A binder for this PCRF domain-containing protein from a Chloroflexota bacterium faces a mixed chemical problem. The site is a largely helical surface where acidic side chains lie beside small alanines and greasy leucine and methionine. Covering the nonpolar patches risks stripping water from the neighbouring charges, which then need polar partners.

Target sequence: MTNLNADDQSPEKHPSGDKAQVERYQQLVLEYEKLAAEIDGLLMRNDGGTEEMSDEDYRRYRKLADQRDEVHNQLRHLESILFDDN

Starting nanobody, numbered sequentially along the chain: QVQLVETGGGLVQAGGSLRLSCVASGGTSRISSMGWFRQAPGKERDFVAGIYLSIGITYYQDSVKGRFTISRDNAKNTVYLQMNSLKPEDTAVYYCKALVPSPDSPFDYYGVWGRGTLVTVSS

The predicted pose of the binder on its target:
């Protein structure tokens, strides 16, 4: 969960451009969670750390982590736009 | 510190079922995933099943797929392993594991292990 403060339940007052950004945000949240789950799968097999990974697992871990970090950056950007005080 | 306690092991006949439970305590909001491993006598500890707690995505070792089901109850900080159609080769000590982000680096994780629970499947 990206933040705990309740959404205002009145998003219908937003222009259609804002609705598109909310939909984009929701898609990015799902993408983030899928990437995080794949990373956890690799970590679970490797006793929780990257030091014990095979070269193949480490390369896949790095690719997934970079993708997750990029999605995270996009989420933080949209959060600053979509939430007035943040 | 995160602590894990497994219960539910025991002796069962081949073809039978058991349900294992793993209760987590101590800083449980930081746990990203939980799972099960098993270690048969004289063998290495092998992955069995895991679950990503946030949205419930599950992973299974091929040899247990279709027979074992991992599930969660986040309100109770508990994961379960439902083991059906048990075979003698499923005999092992079953360990619960939790993945926890390192306090020094959120990109590093460490595993926390329970003490294990013995499952014996007789023919």
């Amino acid at each position: 969960m990206t933040n705990l403060n309740a959404d205002d339940q009145s998003p219908e007052k937003h222009p259609s451009g804002d609705k598109a950004q909310v939909e984009r945000y929701q898609q990015l949240v799902l993408e983030y969670e899928k990437l995080a789950a794949e990373i956890d799968g690799l970590l679970m097999r490797n006793d929780g750390g990257t030091e014990e990974m095979s070269d193949e697992d480490y390369r896949r871990y790095r690719k997934l982590a970079d993708q997750r970090d990029e999605v995270h950056n996009q989420l933080r950007h949209l959060e600053s736009i979509l939430f007035d005080d943040n | 510190q995160v602590q894990l306690v497994e219960t539910g092991g025991g002796l069962v006949q081949a073809g039978g079922s058991l349900r294992l439970s793993c209760v987590a305590s101590g800083g449980t909001s930081r746990i990203s995933s939980m799972g099960w491993f098993r270690q048969a006598p004289g063998k290495e500890r092998d992955f069995v099943a895991g679950i990503y707690l946030s949205i419930g995505i599950t992973y299974y070792q091929d040899s247990v797929k279709g027979r074992f089901t991992i599930s969660r109850d986040n309100a109770k900080n508990t994961v379960y392993l439902q083991m059906n159609s048990l075979k003698p080769e499923d005999t092992a000590v079953y360990y619960c594991k939790a993945l926890v982000p390192s306090p020094d680096s959120p990109f590093d994780y460490y595993g926390v292990w329970g003490r294990g629970t013995l499952v014996t499947v007789s023919s």

All structures and effects here are computed, with each outcome drawn from comparing predicted interfaces rather than from experiment.

Initially, binder Ser32 and Ser33 in CDR1 hydrogen-bond to target Asp40, while Tyr52 and Ser54 in CDR2 do the same to target Glu33. Binder Phe37 and Phe47 in the framework and Leu99 in CDR3 gather around target Met44.

## Mutant 1

Ser32→Asp, Ser33→Asn and Gly35→Arg, all in CDR1, are predicted to be severely damaging. No reliable pose emerges. Plausibly, the aspartate repels target Asp40, or the arginine lacks room where glycine only grazed target Met44.

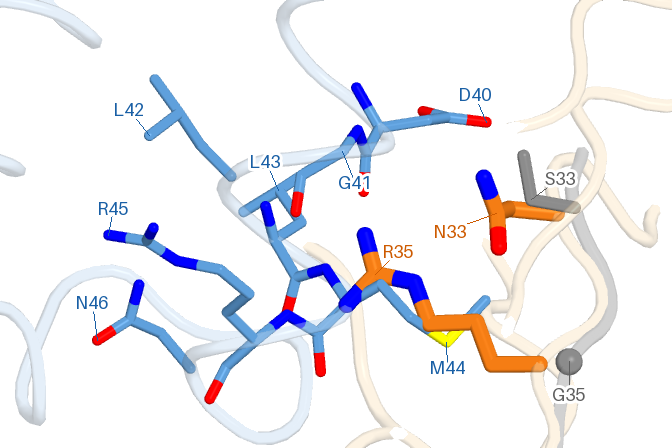
Gly35→Arg and Ser33→Asn, overlaid on the earlier pose near target Asp40 and Met44, with old side chains gray, new ones orange and target residues blue. Dashes in these pictures mark polar contacts in a single prediction; only those that persist from model to model count as bonds in the text.

## Mutant 2

With Pro101→Arg and Asp108→Glu in CDR3, the nanobody is a better predicted binder and becomes the working design. Neither position touches the target consistently before or after, so the contacts leave the gain unexplained.

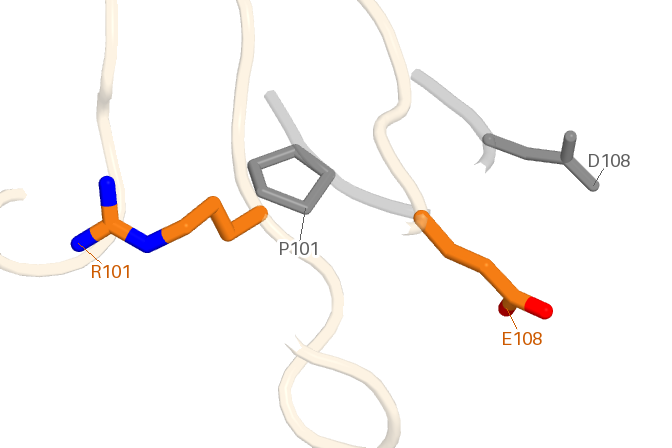
Pro101→Arg and Asp108→Glu, with no target residue near enough to draw.

## Mutant 3

Ile57→Val in CDR2, with Phe107→Asp and Tyr109→Arg in CDR3, is predicted to be advantageous, and all three are kept. Valine still rests on target Ala37. Where phenylalanine simply lay against target Arg68, Asp107 adds a salt bridge to it and hydrogen bonds to target Tyr32 and His72, though it nears the like charge of target Asp69. Arg109 retains tyrosine's contact with target Leu43 and pairs with target Asp40. Charge matching may help, but no single change can be credited.

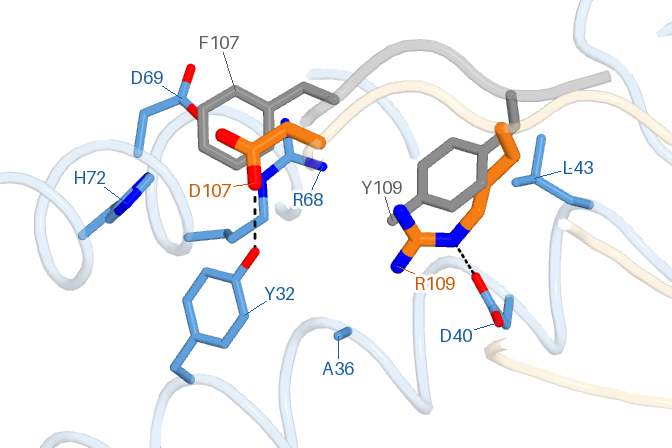
Phe107→Asp and Tyr109→Arg beside target Tyr32, Asp40, Leu43, Arg68 and His72.

## Mutant 4

Combining Tyr52→Lys and Leu99→Phe gives a far poorer predicted binder, with no dependable pose. Tyr52 covered target Glu33, Ala36, Ala37 and Asp40, and Leu99 nestled against target Leu43 and Met44. Lysine suits the acids in charge, but probably cannot replace a flat ring over the alanines.

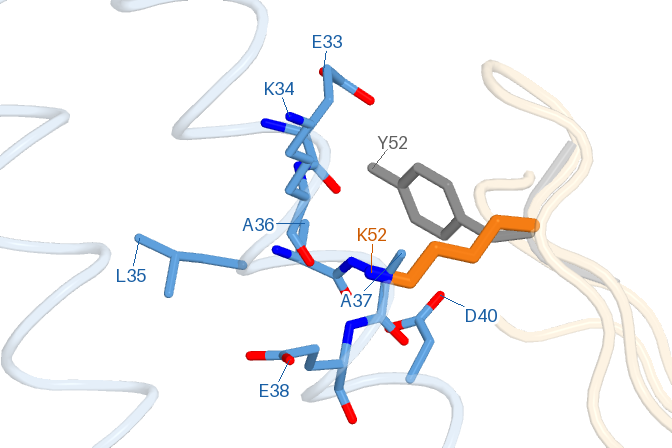
Tyr52→Lys, overlaid on the earlier pose near target Glu33, Ala36, Ala37 and Asp40.

## Mutant 5

Ser32→Ile, Tyr52→Leu and Ser54→Ala are predicted to be damaging. Each removes a hydroxyl, and with them go one hydrogen bond to target Asp40 and both to target Glu33. The pose shifts, and binder Tyr59 now bonds to Asp40. Nonpolar replacements seem to serve these carboxylates poorly.

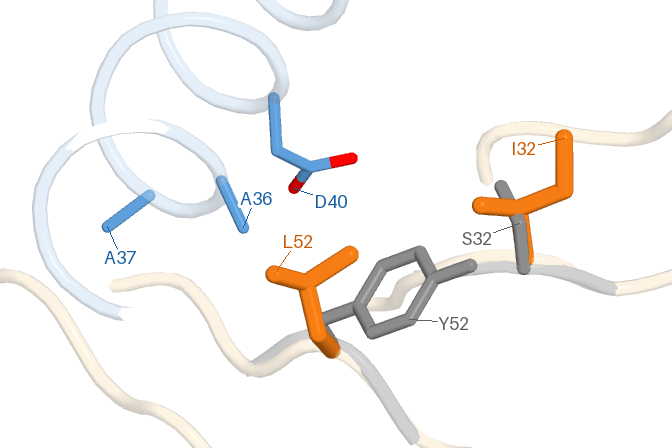
Tyr52→Leu and Ser32→Ile near target Ala36, Ala37 and Asp40, with the old binder overlaid on the new pose.

## Mutant 6

The mutant carrying Gly35→Arg, Tyr52→Phe and Asp107→Glu is a much poorer predicted binder. It cannot be placed with confidence. Phenylalanine lacks the hydroxyl that bonded to target Glu33, and arginine may crowd target Met44, as suspected in mutant 1.

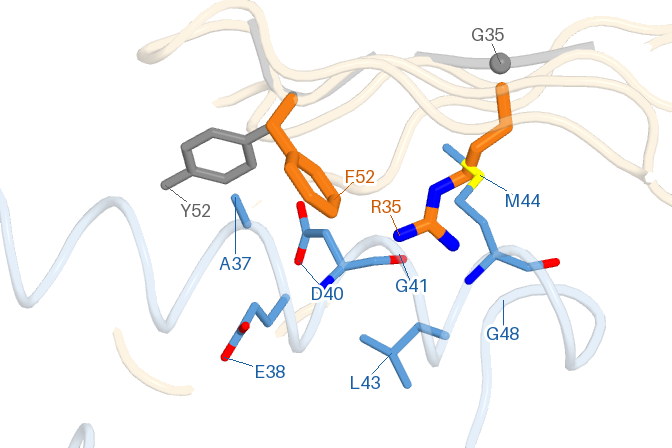
Tyr52→Phe and Gly35→Arg, overlaid on the earlier pose near target Ala37, Asp40 and Met44.

## Mutant 7

Ser33→Thr, Asp107→Phe and Arg109→Tyr are predicted to be tolerated, with no clear gain, so the working design stands. Threonine preserves the hydrogen bond to target Asp40 and reaches target Met44. Both CDR3 salt bridges vanish, but Phe107 lies against target Tyr32, Arg68 and His72, and Tyr109 against target Leu43. Packing can apparently stand in for charge pairing here.

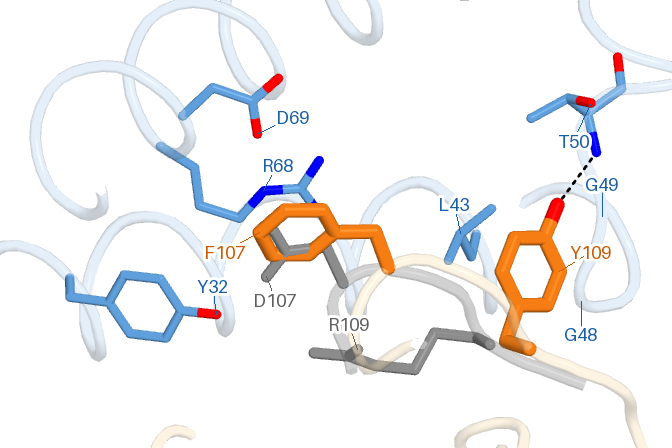
Asp107→Phe and Arg109→Tyr near target Tyr32, Leu43 and Arg68.

## Mutant 8

Together, Ser32→Asp and Tyr52→Trp are predicted to be very damaging. Tryptophan still hydrogen-bonds to target Glu33, but Asp32 loses serine's bond to target Asp40, and binder Ser33 and Leu99 no longer press against that residue. Charge repulsion, the larger ring or both may be responsible.

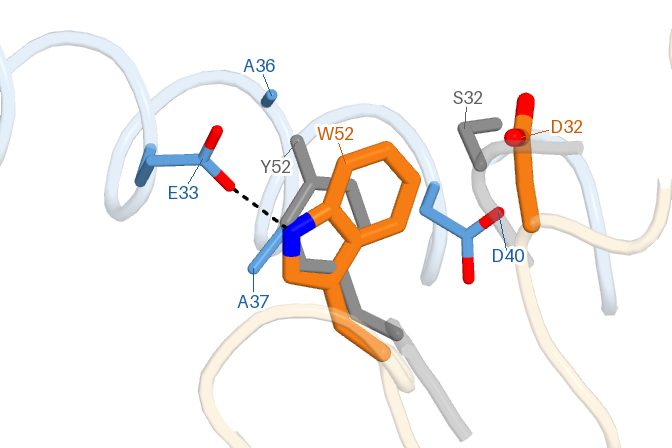
Tyr52→Trp and Ser32→Asp beside target Glu33, Ala36, Ala37 and Asp40.

## Mutant 9

Ile55→Leu, Val57→Thr and Asp107→Phe yield an equally good predicted binder, which is not adopted. In CDR2, leucine keeps isoleucine's contacts with target Glu33 and Lys34, and threonine, shaped much like valine, stays on target Ala37. Phe107 again trades polar bonds for packing.

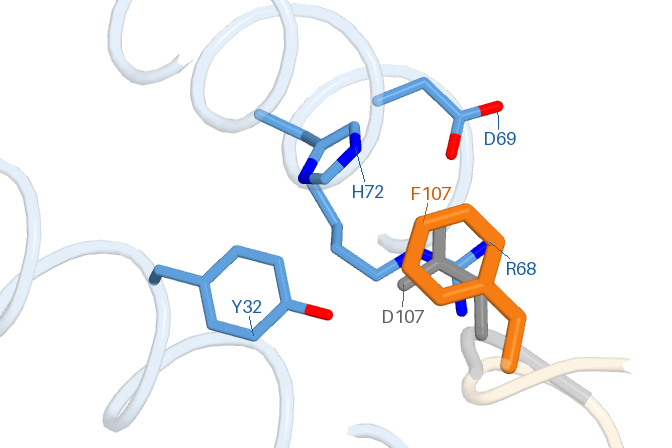
Asp107→Phe among target Tyr32, Arg68, Asp69 and His72.

## Mutant 10

Gly35→Ser, Leu99→Met and Arg109→Lys make a far poorer predicted binder. The changes look mild, yet no credible pose remains. Since position 109 accepted tyrosine, suspicion falls more on the two positions beside target Met44, where added bulk or altered shape may not fit.

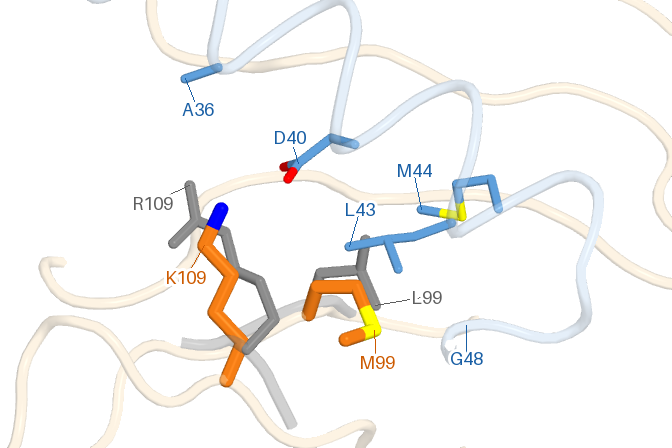
Leu99→Met and Arg109→Lys, overlaid on the earlier pose near target Asp40, Leu43 and Met44.

## Mutant 11

Tyr52→Phe, Val57→Asp and Leu99→Phe are predicted to be highly damaging. With the pose uncertain, the old contacts are the only guide. The set removes a hydrogen-bond donor to target Glu33, puts a charge where valine met target Ala37, and enlarges the side chain facing target Met44.

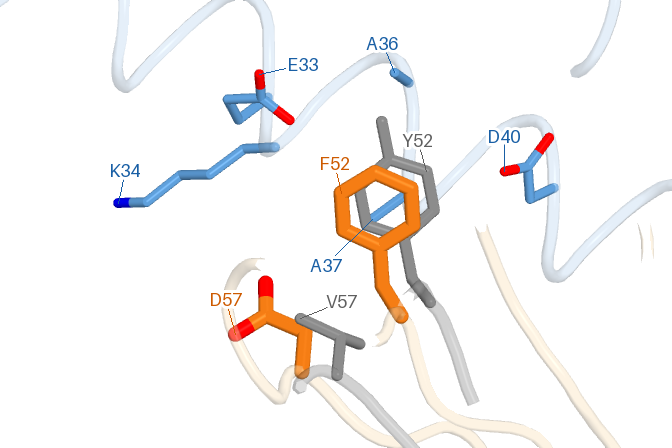
Tyr52→Phe and Val57→Asp with target Glu33, Ala37 and Asp40.

## Mutant 12

Pairing Val57→Thr with Leu99→Phe produces a poorer predicted binder. Threonine stays on target Ala37. Phe99 still touches target Met44 and Gly48 but loses target Asp40 and Leu43, while binder Phe37 parts from Met44. Because Thr57 was tolerated in mutant 9, the rigid ring at 99 is the likelier cause.

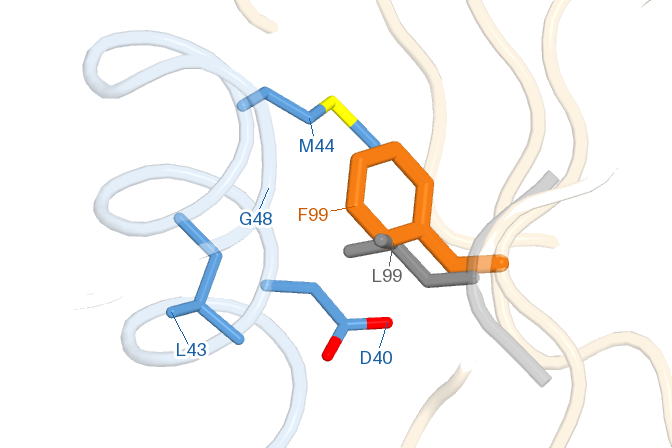
Leu99→Phe near target Asp40, Leu43, Met44 and Gly48.

## Mutant 13

Ile55→Leu, joined by Ser102→Gly and Ser105→Leu in CDR3, is predicted to be advantageous, and this becomes the working design. Leu55 meets target Glu33 and Lys34 just as isoleucine did, and the CDR3 positions stay out of regular contact. These contacts do not account for the improvement, though an effect on loop shape is possible.

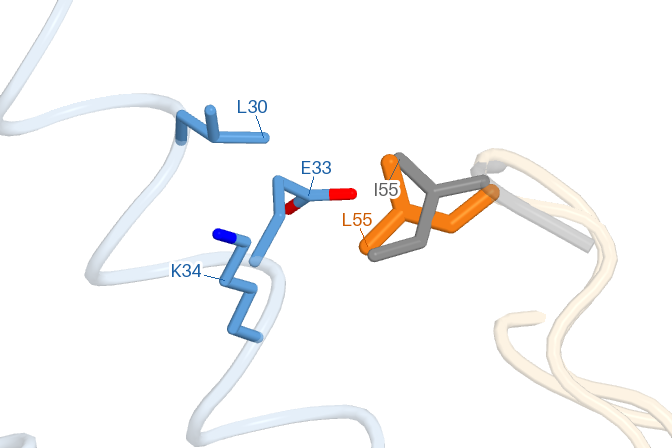
Ile55→Leu beside target Leu30, Glu33 and Lys34.

## Mutant 14

With Ser33→Leu, Val57→Ile and Tyr59→Phe, the design is a much poorer predicted binder. Leu33 touches target Asp40 but cannot hydrogen-bond to it, and Phe59 gives up tyrosine's bond to the backbone of target Ala37. Ile57 moves from Ala37 to target Lys34. Isoleucine was present at the start, so the missing hydroxyls seem the stronger explanation.

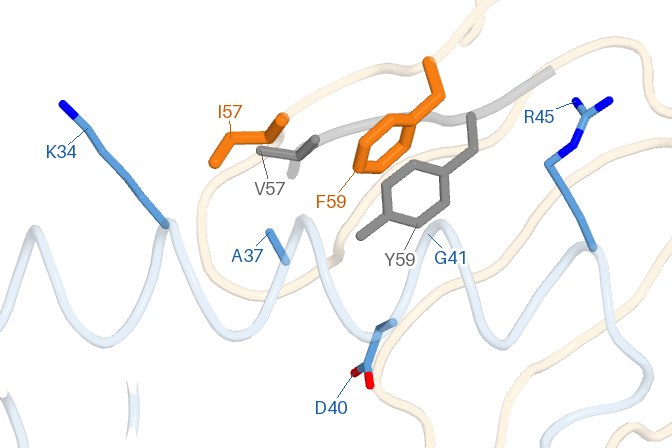
Tyr59→Phe and Val57→Ile near target Lys34, Ala37 and Gly41.

## Mutant 15

Tyr52→Val and Leu55→Ile are predicted to be severely damaging. Valine reaches only target Ala37, abandoning Glu33, Ala36 and Asp40, and binder Ser54 also loses its bond to Glu33. Ile55, which touches target Glu33 and Ala37, served in earlier working designs, so the loss of tyrosine probably dominates.

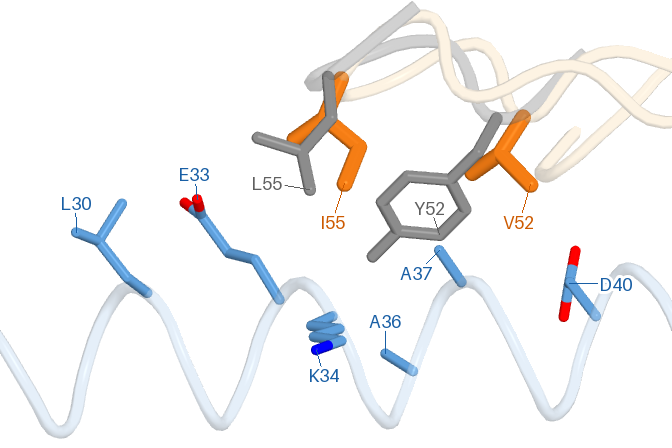
Tyr52→Val and Leu55→Ile beside target Glu33, Ala36, Ala37 and Asp40.

## Mutant 16

Introducing Tyr52→Glu, Leu99→Val and Asp107→Ser leaves a far poorer predicted binder. No convincing pose is found. Glutamate would sit between the like charges of target Glu33 and Asp40, valine shortens the reach toward target Leu43 and Met44, and serine cannot form a salt bridge with target Arg68.

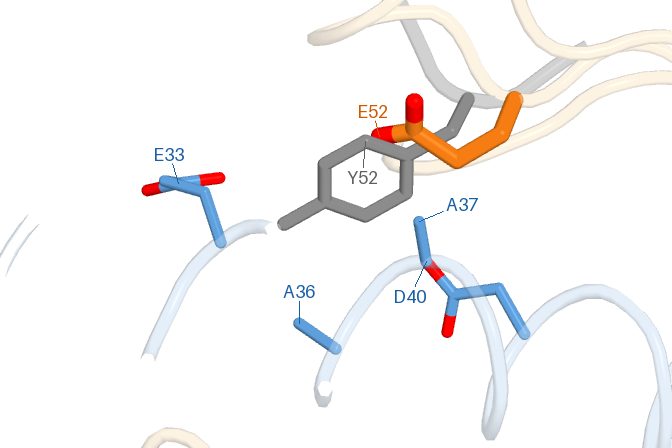
Tyr52→Glu with target Glu33, Ala36, Ala37 and Asp40.

## Mutant 17

Leu55→Arg, Lys97→Arg and Leu99→Ala are predicted to be very damaging, and the pose becomes unreliable. Arg55 could attract target Glu33 but repel target Lys34. Arg97 alters the CDR3 group that bonded to the backbone of target Asp47, and alanine probably leaves a gap beside target Met44.

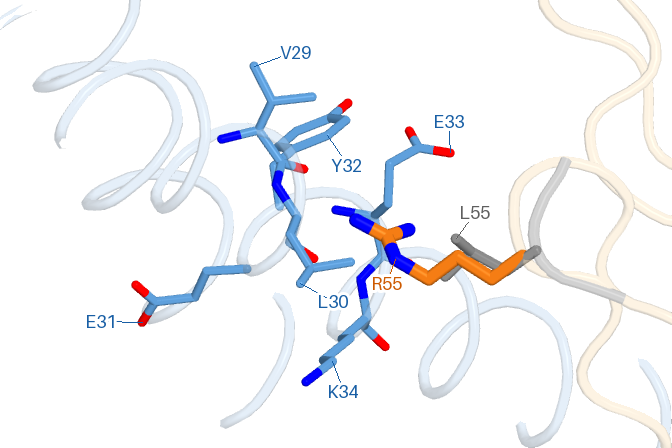
Leu55→Arg, overlaid on the earlier pose near target Glu33 and Lys34.

## Mutant 18

Ser32→Asn, Val57→Gly and Lys97→Arg result in a much poorer predicted binder, again without a trustworthy pose. Glycine removes the side chain covering target Ala37. Asparagine and arginine can still donate hydrogen bonds, but may have the wrong geometry for target Asp40 and Asp47, respectively.

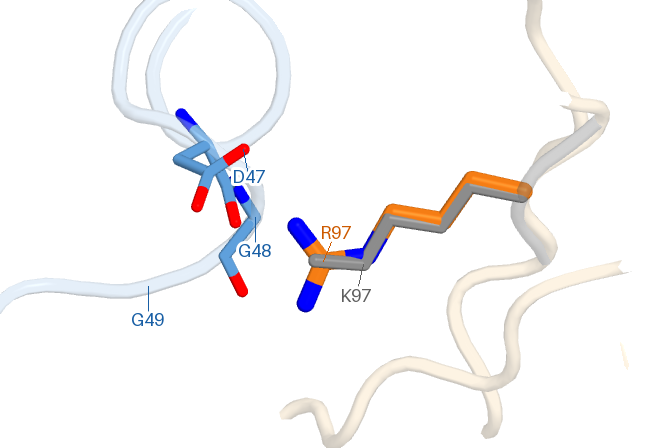
Lys97→Arg, overlaid on the earlier pose near target Asp47, Gly48 and Gly49.

## What the target asks of a binder

Mutant 13 is the best design overall, a far better predicted binder than the start, with a confidently modelled interface. It carries Ile55→Leu, Ile57→Val, Pro101→Arg, Ser102→Gly, Ser105→Leu, Phe107→Asp, Asp108→Glu and Tyr109→Arg.

Final sequence: QVQLVETGGGLVQAGGSLRLSCVASGGTSRISSMGWFRQAPGKERDFVAGIYLSLGVTYYQDSVKGRFTISRDNAKNTVYLQMNSLKPEDTAVYYCKALVRGPDLPDERYGVWGRGTLVTVSS

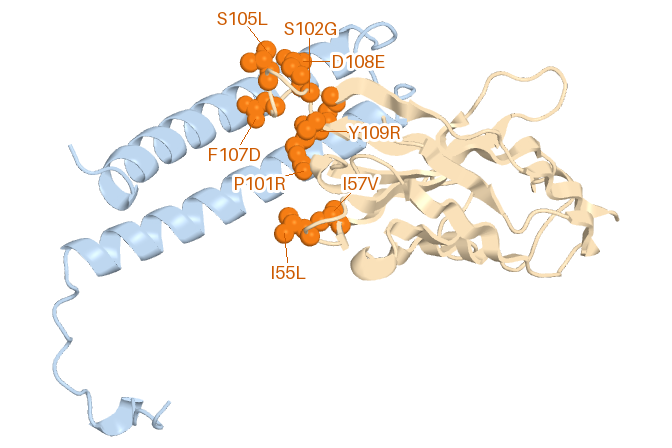
The final complex, with the target pale blue, the binder pale orange and the changed side chains as orange spheres.

The predictions favor hydroxyl groups facing target Glu33 and Asp40, supplied by binder Ser32, Ser54, serine or threonine at 33, and Tyr52, whose ring also covers the target's alanines. They favor Tyr59 and Lys97 for bonding to the target backbone, and Leu99 with Gly35 beside target Met44, flanked by the framework phenylalanines.

There is more latitude elsewhere in the binder: leucine or isoleucine at 55, valine or threonine at 57, aspartate or phenylalanine at 107, and arginine or tyrosine at 109.

Every mutant that replaced Tyr52 or Leu99 fared worse, although always alongside other changes. The predictions also argue against placing acids close to target Glu33 and Asp40, removing the hydroxyls that bond to them, or adding bulk around target Met44.